The target was a bacterial RidA family protein.

Target sequence: MTERINISSGSPYEATVGYSRAVKVGSQVFVAGTTAPGVDAEEQAREIFERIGAGLEQAGASLSDVVRTRVFLVDIERDFDAVGAVHGEVFGEIRPACAFIGTAGLVAKDLLLEVEVDAIISE

Starting minibinder sequence: SVKFEKDFKSKKEGKKAEKAFRAFLNKNKIPPGIIVLSRKTARFIYFPSKRNSKKEFQKVAKYLAKLGFSLYEKKNGKWYLIRKNGKAYKFR

Predicted starting complex, target first:
Amino acid sequence: MTERINISSGSPYEATVGYSRAVKVGSQVFVAGTTAPGVDAEEQAREIFERIGAGLEQAGASLSDVVRTRVFLVDIERDFDAVGAVHGEVFGEIRPACAFIGTAGLVAKDLLLEVEVDAIISE
Amino acid sequence: SVKFEKDFKSKKEGKKAEKAFRAFLNKNKIPPGIIVLSRKTARFIYFPSKRNSKKEFQKVAKYLAKLGFSLYEKKNGKWYLIRKNGKAYKFR
């Protein structure tokens, strides 16, 4: 039987909305969409990947285990180059399957992007 | 922005260094930043947290210099080597 573990960040929104920081199913780890503060998309992206890395560590994984990224941008025409560059810095040698998607908005007006990742822990 | 890099002899040695570095960061209560170890090579890349104080950055730089990491600074979209093994490096 494949075991499932729900990993919490301690946020009160988890109980209210019904979500987990990350979900581990066997060797697979699904990290919830992550946002972060920052004055621009580059700064938000760097802080996001720091937070995603921490979430993966709670699951016994690391950024090196990431096989899929999805990047949701409020203004993809404006911010793709900056966020894509940060993504390339972090994942340039990992090279996950990736999507950059324009979105109408996020939960707060100052948020410029949100990122979710899937990882597979290898031996 | 800055990054530290080192090519380890093996993935095993890189993973060992990562574990030790995370323990160092936790012990010193330093925000972790972004730690990347390549899957196919043993290249270790570290981006310090933007939230680091000057003192925290100096501790991290000293630790990584002892392990042979190179320090790079990004200027105009390109990375330039500025320290090798903790010593200043002129223009790369």
């Amino acid at each position: 039987m494949t075991e499932r573990i729900n990993i919490s960040s301690g946020s009160p929104y988890e109980a209210t909305v019904g979500y987990s920081r990350a979900v581990k199913v066997g060797s697979q780890v699904f990290v919830a969409g992550t946002t972060a503060p920052g004055v621009d998309a580059e700064e938000q992206a760097r802080e996001i990947f720091e937070r995603i890395g921490a979430g993966l560590e709670q699951a016994g994984a690391s950024l090196s285990d990431v096989v899929r990224t999805r990047v949701f941008l409020v203004d993809i025409e404006r911010d793709f180059d900056a966020v894509g560059a940060v993504h390339g810095e972090v994942f340039g040698e990992i090279r996950p399957a990736c999507a950059f998607i324009g979105t109408a908005g996020l939960v707060a007006k100052d948020l410029l992007l949100e990122v979710e990742v899937d990882a597979i822990i290898s031996e | 922005s800055v990054k530290f890099e080192k090519d380890f002899k093996s993935k095993k040695e890189g993973k060992k260094a990562e574990k030790a570095f995370r323990a160092f960061l936790n012990k010193n209560k330093i925000p972790p930043g972004i730690i990347v170890l390549s899957r196919k090579t043993a290249r270790f890349i570290y981006f310090p947290s933007k939230r680091n104080s000057k003192k925290e950055f100096q501790k991290v730089a000293k630790y990584l210099a002892k392990l042979g990491f190179s320090l790079y600074e990004k200027k105009n979209g390109k990375w330039y080597l500025i320290r090798k093994n903790g010593k200043a490096y002129k223009f790369r």

Every structure and binding effect described here came from computational prediction, and none from a laboratory measurement.

## Step 1: R39V/F47Y

We begin with R39V/F47Y, which was predicted to bind worse than the starting design. In a binder loop, valine still rested against target S64, as arginine had. On the third strand, tyrosine kept phenylalanine's contact with target E89 and added a hydrogen bond to its backbone, but binder W79 lost contact with that glutamate. Removing a positive charge from an acidic neighbourhood may also have cost something.

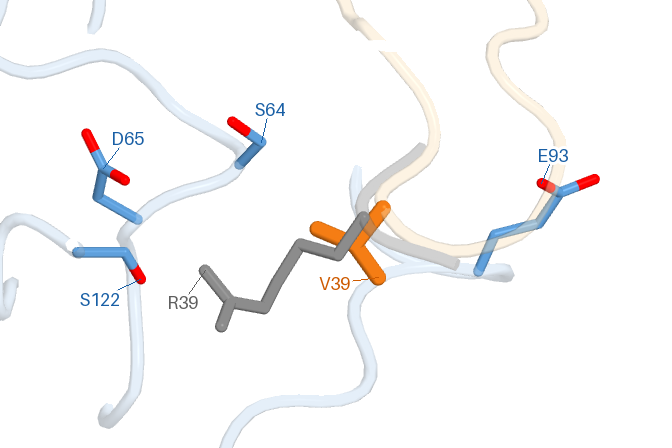
R39V near target S64, D65, E93 and S122, with the old side chain gray, the new one orange and the target's residues blue. Each close-up shows one of several predicted models, with close polar atoms joined by dashes; the text follows the consensus of the predictions, so the two can differ.

## Step 2: S38A/I45K

S38A/I45K gave a better predicted binder and became the working design. Alanine, on the second strand, gave up serine's hydrogen bond to target E93 but stayed against it. On the third strand, where isoleucine had made no lasting contact, lysine hydrogen-bonded to the backbone of target E89. A long, positive side chain plausibly suited this glutamate-rich patch, though neither substitution was tested alone.

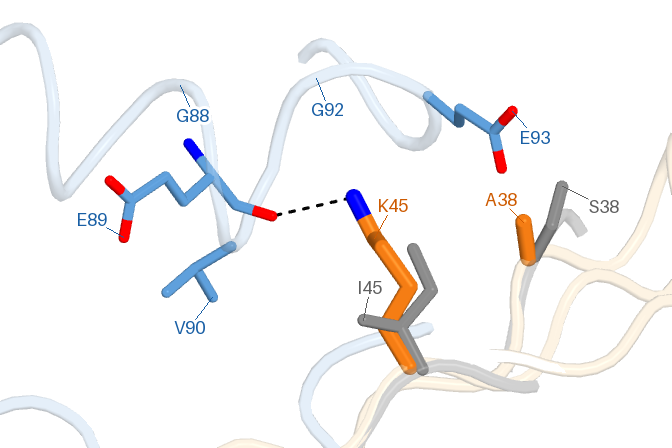
S38A and I45K beside target E89, V90 and E93.

## Step 3: E18K/R39E/R43P

With E18K/R39E/R43P, the design was predicted to bind far worse. It could not be placed reliably, so we have only the old contacts to reason from. Binder R39 had engaged target S64, D65 and S122, and binder R43 had formed a salt bridge with E93. Glutamate could repel D65, and proline could distort the third strand, perhaps outweighing any relief from removing binder E18 near target E57.

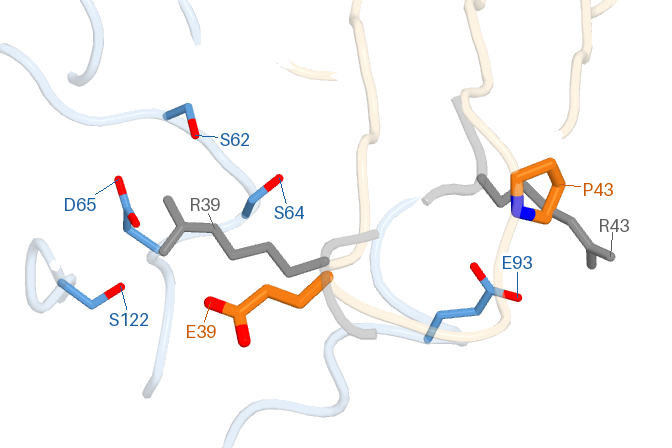
R39E and R43P laid onto the earlier design's pose, near target S64, D65, E93 and S122.

## Step 4: L37S/R51A

Next came L37S/R51A, a poorer predicted binder. Position 37, on the second strand, bonded to target S64 through its backbone, and serine preserved that. Alanine, however, could not replace the salt bridges from the binder's loop residue R51 to target E47 and E50, the likelier source of the decline. Meanwhile, target E93 exchanged a hydrogen bond from binder T41 for a salt bridge from K45.

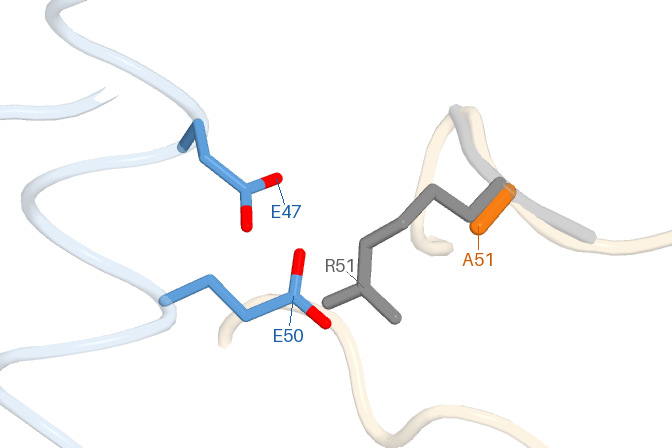
R51A opposite target E47 and E50.

## Step 5: P31L/I34L

The pair P31L/I34L was predicted to bind much worse, and no dependable arrangement of the complex emerged. Binder P31 had only grazed target E50, although its rigidity may have shaped the loop. Binder I34, on the second strand, had nestled among target R46, F49, E50 and V90. Leucine is the same size but branches farther from the backbone, which could spoil a close fit.

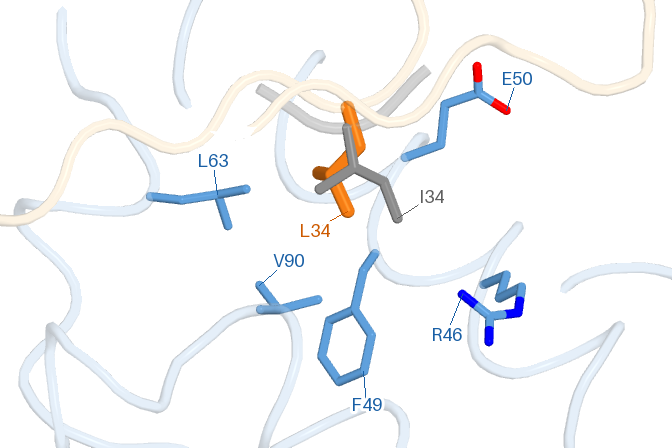
I34L among target R46, F49, E50, L63 and V90.

## Step 6: I34L/Q58E

I34L/Q58E also produced a far poorer predicted binder. This time we can see the contacts: leucine still reached target F49 and E50, but had let go of R46 and V90. Position 58, in the binder's second helix, had no persistent contact before or after. Together with the previous step, this suggested that the site needed isoleucine's particular shape.

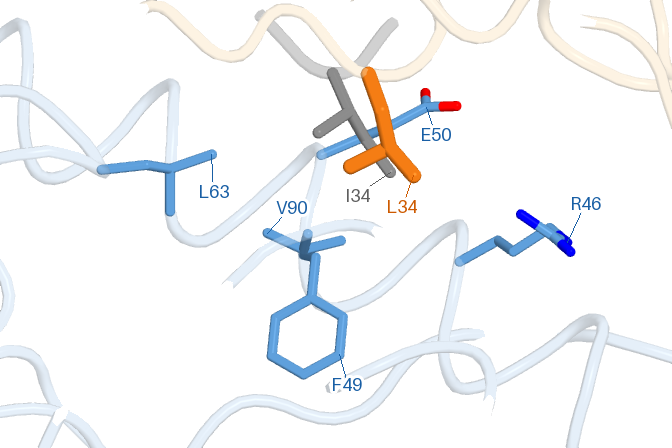
I34L with target R46, F49, E50, L63 and V90 around it.

## Step 7: G33A/L37H/K45H

For G33A/L37H/K45H, the prediction was much worse binding, with the binder's position left uncertain. Binder G33 and L37 had made backbone hydrogen bonds to target E50 and S64, and K45 had reached the backbone of E89. Even alanine might crowd a loop built around glycine, while histidine lacks lysine's reach and dependable charge. The causes could not be separated.

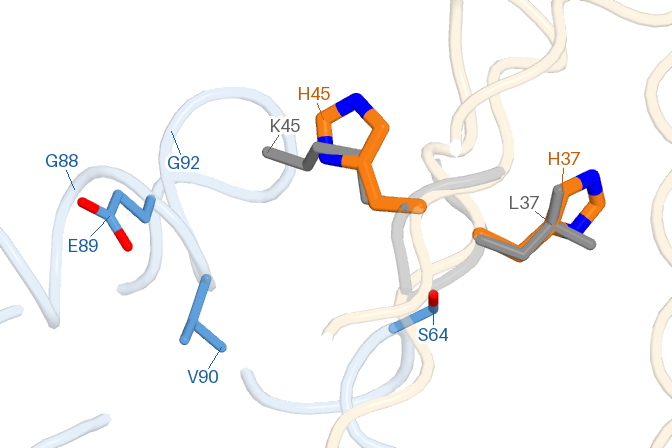
K45H and L37H near target S64, E89 and V90.

## Step 8: R51Q/K74H/W79V

R51Q/K74H/W79V was predicted to bind far worse than the working design. Glutamine merely brushed target E47, where arginine had paired with E47 and E50. On the binder's fourth and fifth strands, the K74 salt bridge to target E89 and the W79 contact with it disappeared. Shorter, largely neutral side chains apparently loosened the hold on separate acidic patches at once.

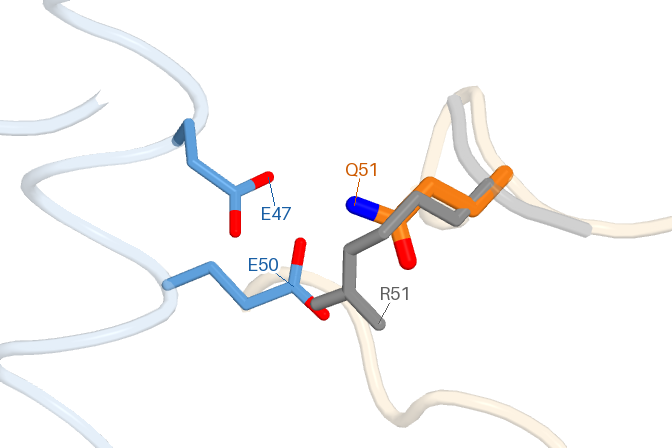
R51Q facing target E47 and E50.

## Step 9: S1D/L37F/R39H

After S1D/L37F/R39H, the design was predicted to bind about as well as before, and the substitutions were not kept. Aspartate at the binder's N-terminus gained a salt bridge to target R46 but sat near the like-charged E42. F37 and H39 only skimmed target S64, and the backbone bond there was gone, as were arginine's links to D65 and S122. Either gains offset losses, or those contacts mattered little.

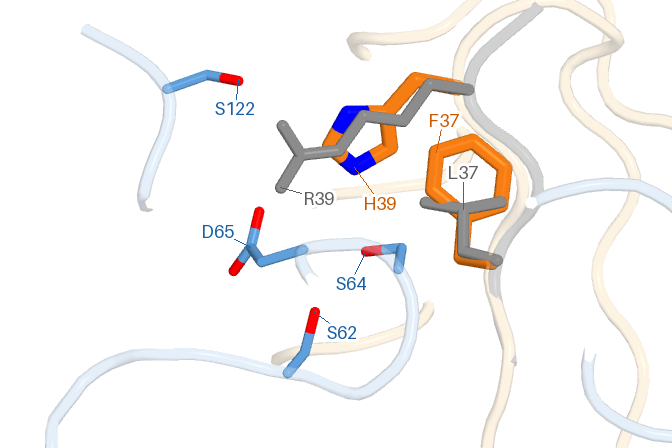
R39H and L37F beside target S62, S64, D65 and S122.

## Step 10: L37F/F47S/R51E

The combination L37F/F47S/R51E made a poorer predicted binder. Here F37 retained the backbone bond to target S64. Serine at binder position 47 lost the aromatic ring's contact with target E89, and glutamate at 51 replaced salt bridges with a negative charge close to target E47. Both lost contact and repulsion probably contributed.

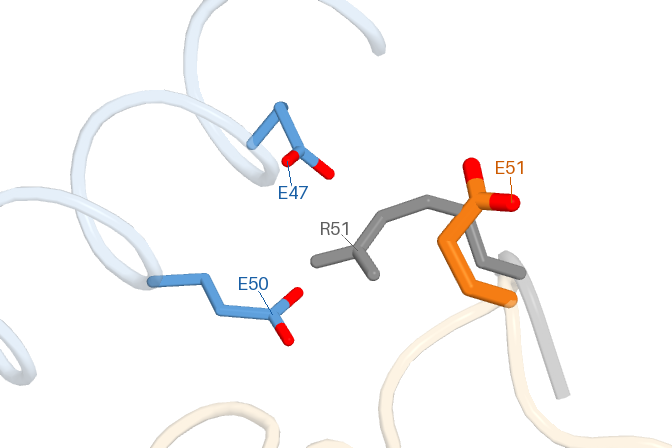
R51E next to target E47 and E50.

## Step 11: E18Y/K50L

E18Y/K50L was predicted to bind better, and it was carried forward as the working design. In the binder's first helix, tyrosine replaced a glutamate that had sat uncomfortably near target E57, and now lay against that residue and hydrogen-bonded to it. In the loop, lysine had hardly touched target E43, whereas leucine settled against E43 and R46. Charged side chains have hydrocarbon stems, which offer leucine a nonpolar surface. Target E93 again traded binder T41 for K45.

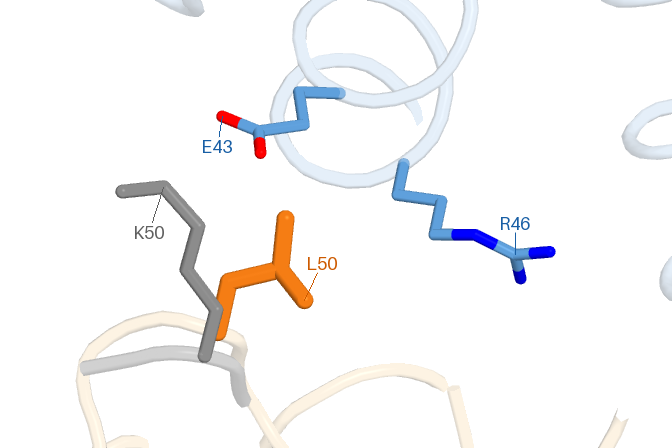
K50L against target E43 and R46.

## Step 12: K15L/Y18R/K74N

With K15L/Y18R/K74N we got a much poorer predicted binder. Leucine removed the salt bridge from the binder's first helix to target E123, and asparagine reduced the one at target E89 to a glancing touch. R18 hydrogen-bonded to target S62, abandoning tyrosine's contact with E57. The new bond evidently fell short of compensating.

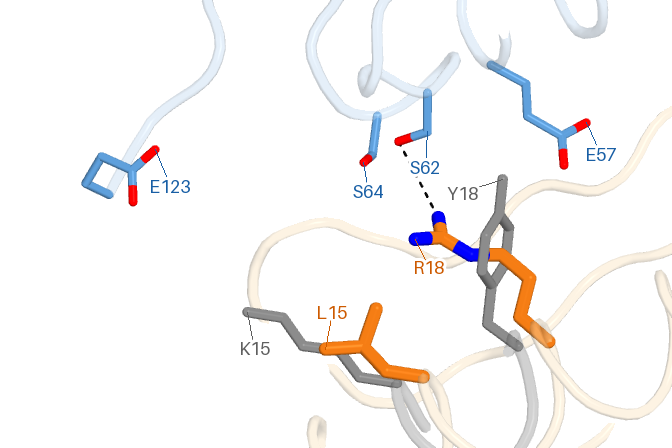
Y18R and K15L near target E57, S62, S64 and E123.

## Step 13: K15F/G33I/R51K

K15F/G33I/R51K was predicted to bind far worse, with no trustworthy placement on the target. Phenylalanine could not reproduce binder K15's salt bridge to target E123, although lysine at 51 kept the charge that had paired with target E47. Isoleucine put bulk where binder G33's backbone had met target E50. As in step 7, replacing this glycine was a reasonable suspect, but an unproven one.

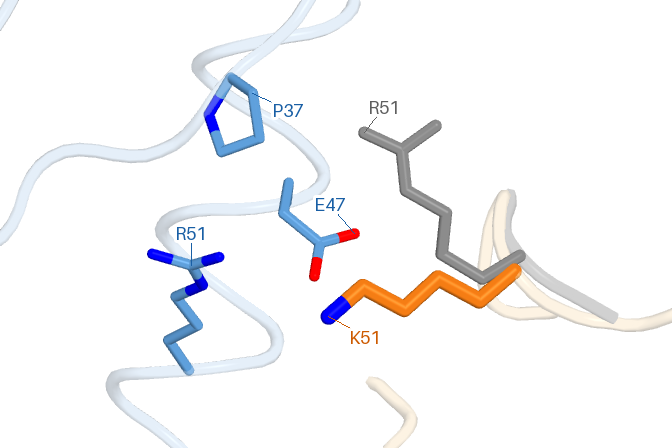
R51K laid onto the earlier design's pose, near target P37, E47 and R51.

## Step 14: R22K/S49Y

For R22K/S49Y, the model again predicted much worse binding. Lysine in the first helix preserved arginine's contact and salt bridge with target E57. Tyrosine in the loop leaned on target E50 but lost serine's hydrogen bond to it. Although binder R51 gained a salt bridge to target E43, the result hinted that position 49 needed a small hydrogen-bond donor.

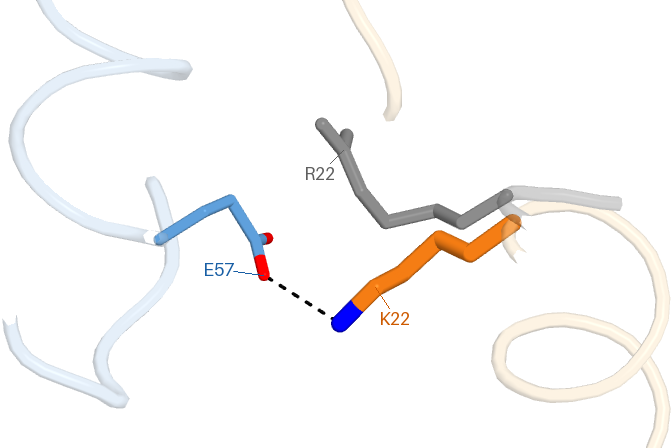
R22K beside target E57.

## Step 15: V36I/S49M/K62D

V36I/S49M/K62D yielded a far poorer predicted binder. Methionine lay against target E47 and E50, so once more a larger residue at binder position 49 sacrificed the hydrogen bond. On the second strand, isoleucine kept valine's contact with target V90 but lost I94, while binder position 62 stayed clear of the target. Binder K45 and L50 also lost their links to target E93 and E43, suggesting a wider disturbance.

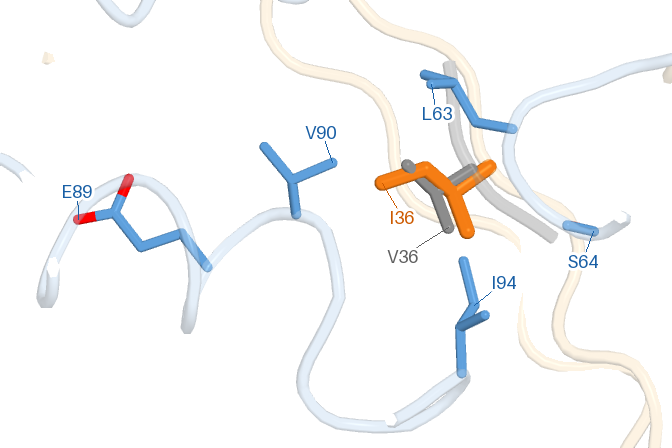
V36I near target L63, V90 and I94.

## Step 16: R51F/K74R

The design carrying R51F/K74R was predicted to bind worse. Phenylalanine touched target E47 but could not form a salt bridge. Arginine at 74 kept the bridge to target E89 and added one to E42, while remaining near the positive R46. At target E93, binder T41 and R43 gained contacts as K45 withdrew. The missing charge at binder position 51 seemed the likeliest cost.

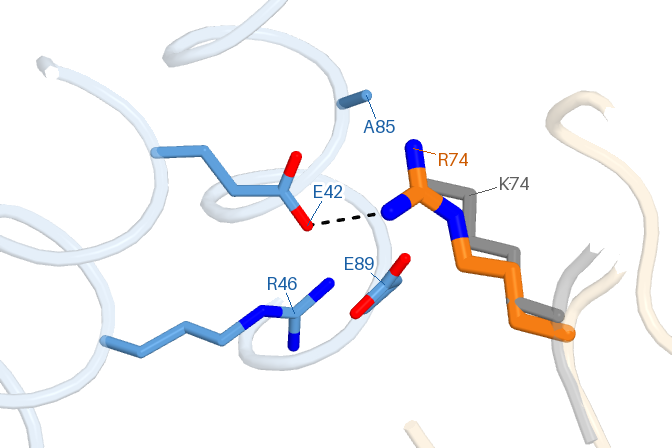
K74R among target E42, R46, A85 and E89.

## Step 17: Y18E/K55E

Y18E/K55E was predicted to bind about the same, so the working design stood. Glutamate at 18 gave up tyrosine's hold on target E57 and scarcely touched S62, while position 55, in the second helix, remained out of contact. Binder V36 picked up target L63, and T41 and R43 again gained at E93 as K45 let go. Tyrosine thus looked dispensable, hinting that K50L had mattered more in step 11.

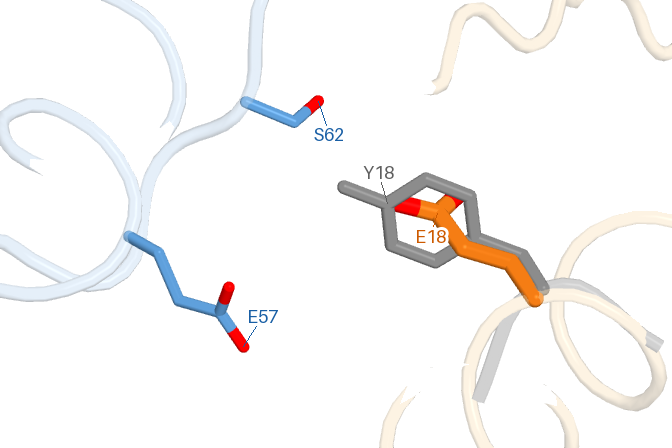
Y18E near target E57 and S62.

## Step 18: R22L/L50E

R22L/L50E gave a much poorer predicted binder, whose position on the target was unresolved. Leucine could not supply binder R22's salt bridge to target E57. Glutamate at binder position 50 introduced a negative charge where leucine had lain against target E43 and R46. Repulsion from E43 and the loss of the bridge were both plausible causes.

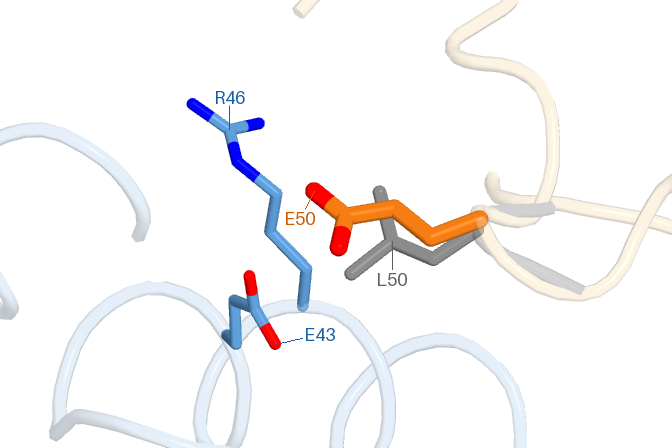
L50E laid onto the earlier design's pose, beside target E43 and R46.

## Step 19: K11F/I35P/K40R

K11F/I35P/K40R was predicted to bind better and became the working design. Position 11, in the first helix, made no lasting contact. Proline on the second strand only grazed target L63, as isoleucine had, and the loop's R40 just reached target E93. Elsewhere, binder Y18 gained target S62, and T41 and R43 gained contacts with E93. Binder V36 left target V90, R39 left S64, and K45 lost its bridge to E93. These contacts did not clearly explain the improvement, which may have reflected a shift in the binder's shape.

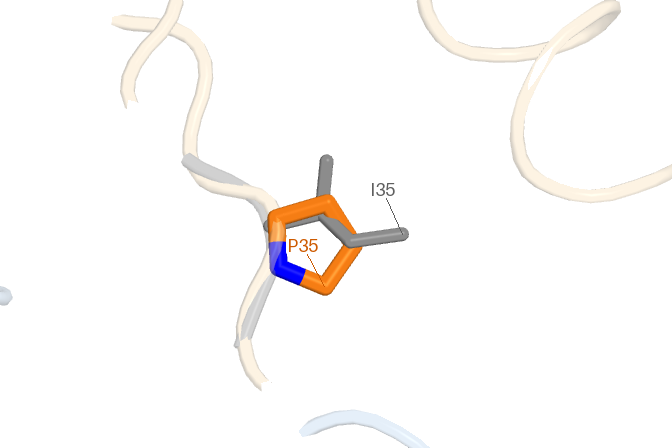
I35P in the binder, with no target residue close enough to be drawn.

## What the predictions favor

The design from step 19 was the best overall, combining S38A/I45K, E18Y/K50L and K11F/I35P/K40R. It was predicted to bind far better than the starting design, with a confidently modelled interface.

Final sequence: SVKFEKDFKSFKEGKKAYKAFRAFLNKNKIPPGIPVLARRTARFKYFPSLRNSKKEFQKVAKYLAKLGFSLYEKKNGKWYLIRKNGKAYKFR

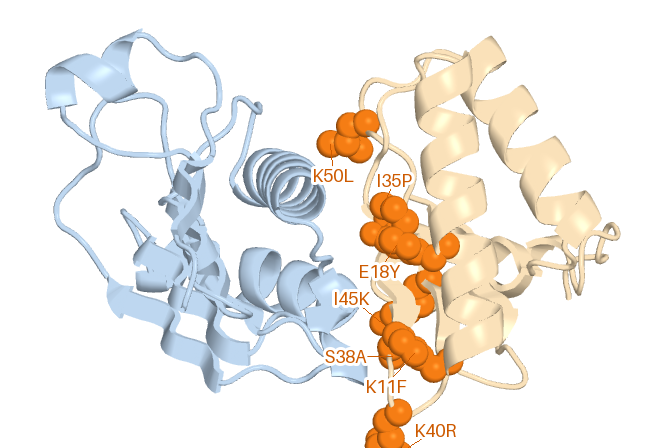
The whole final complex, with the target pale blue, the binder pale orange and side chains that differ from the start as orange spheres.

So what did this target want? Since substitutions always came in groups, individual preferences remain inferences. The predictions favored closely fitted nonpolar side chains on a largely acidic, helical surface: binder I34 against target R46, F49, E50 and V90, V36 against L63 and I94, and L50 against E43 and R46. Beside them, they favored glycine at binder position 33 and a small hydrogen-bond donor at 49, both bonding to target E50.

Around that centre, they favored positive side chains meeting glutamates: binder R22 at target E57, R51 at E47, R43 at E93 and K74 at E89. Target E89 also took a backbone hydrogen bond from binder K45 and supported the aromatic F47 and W79, while binder A38 and T41 met E93. Binder positions 18, 37 and 39 appeared more forgiving.

The changes to avoid, according to these predictions, were leucine at binder position 34, any side chain at 33, bulk at 49, replacing the arginine at 51, and stripping away positive charges or adding negative ones where the binder met the target's glutamates.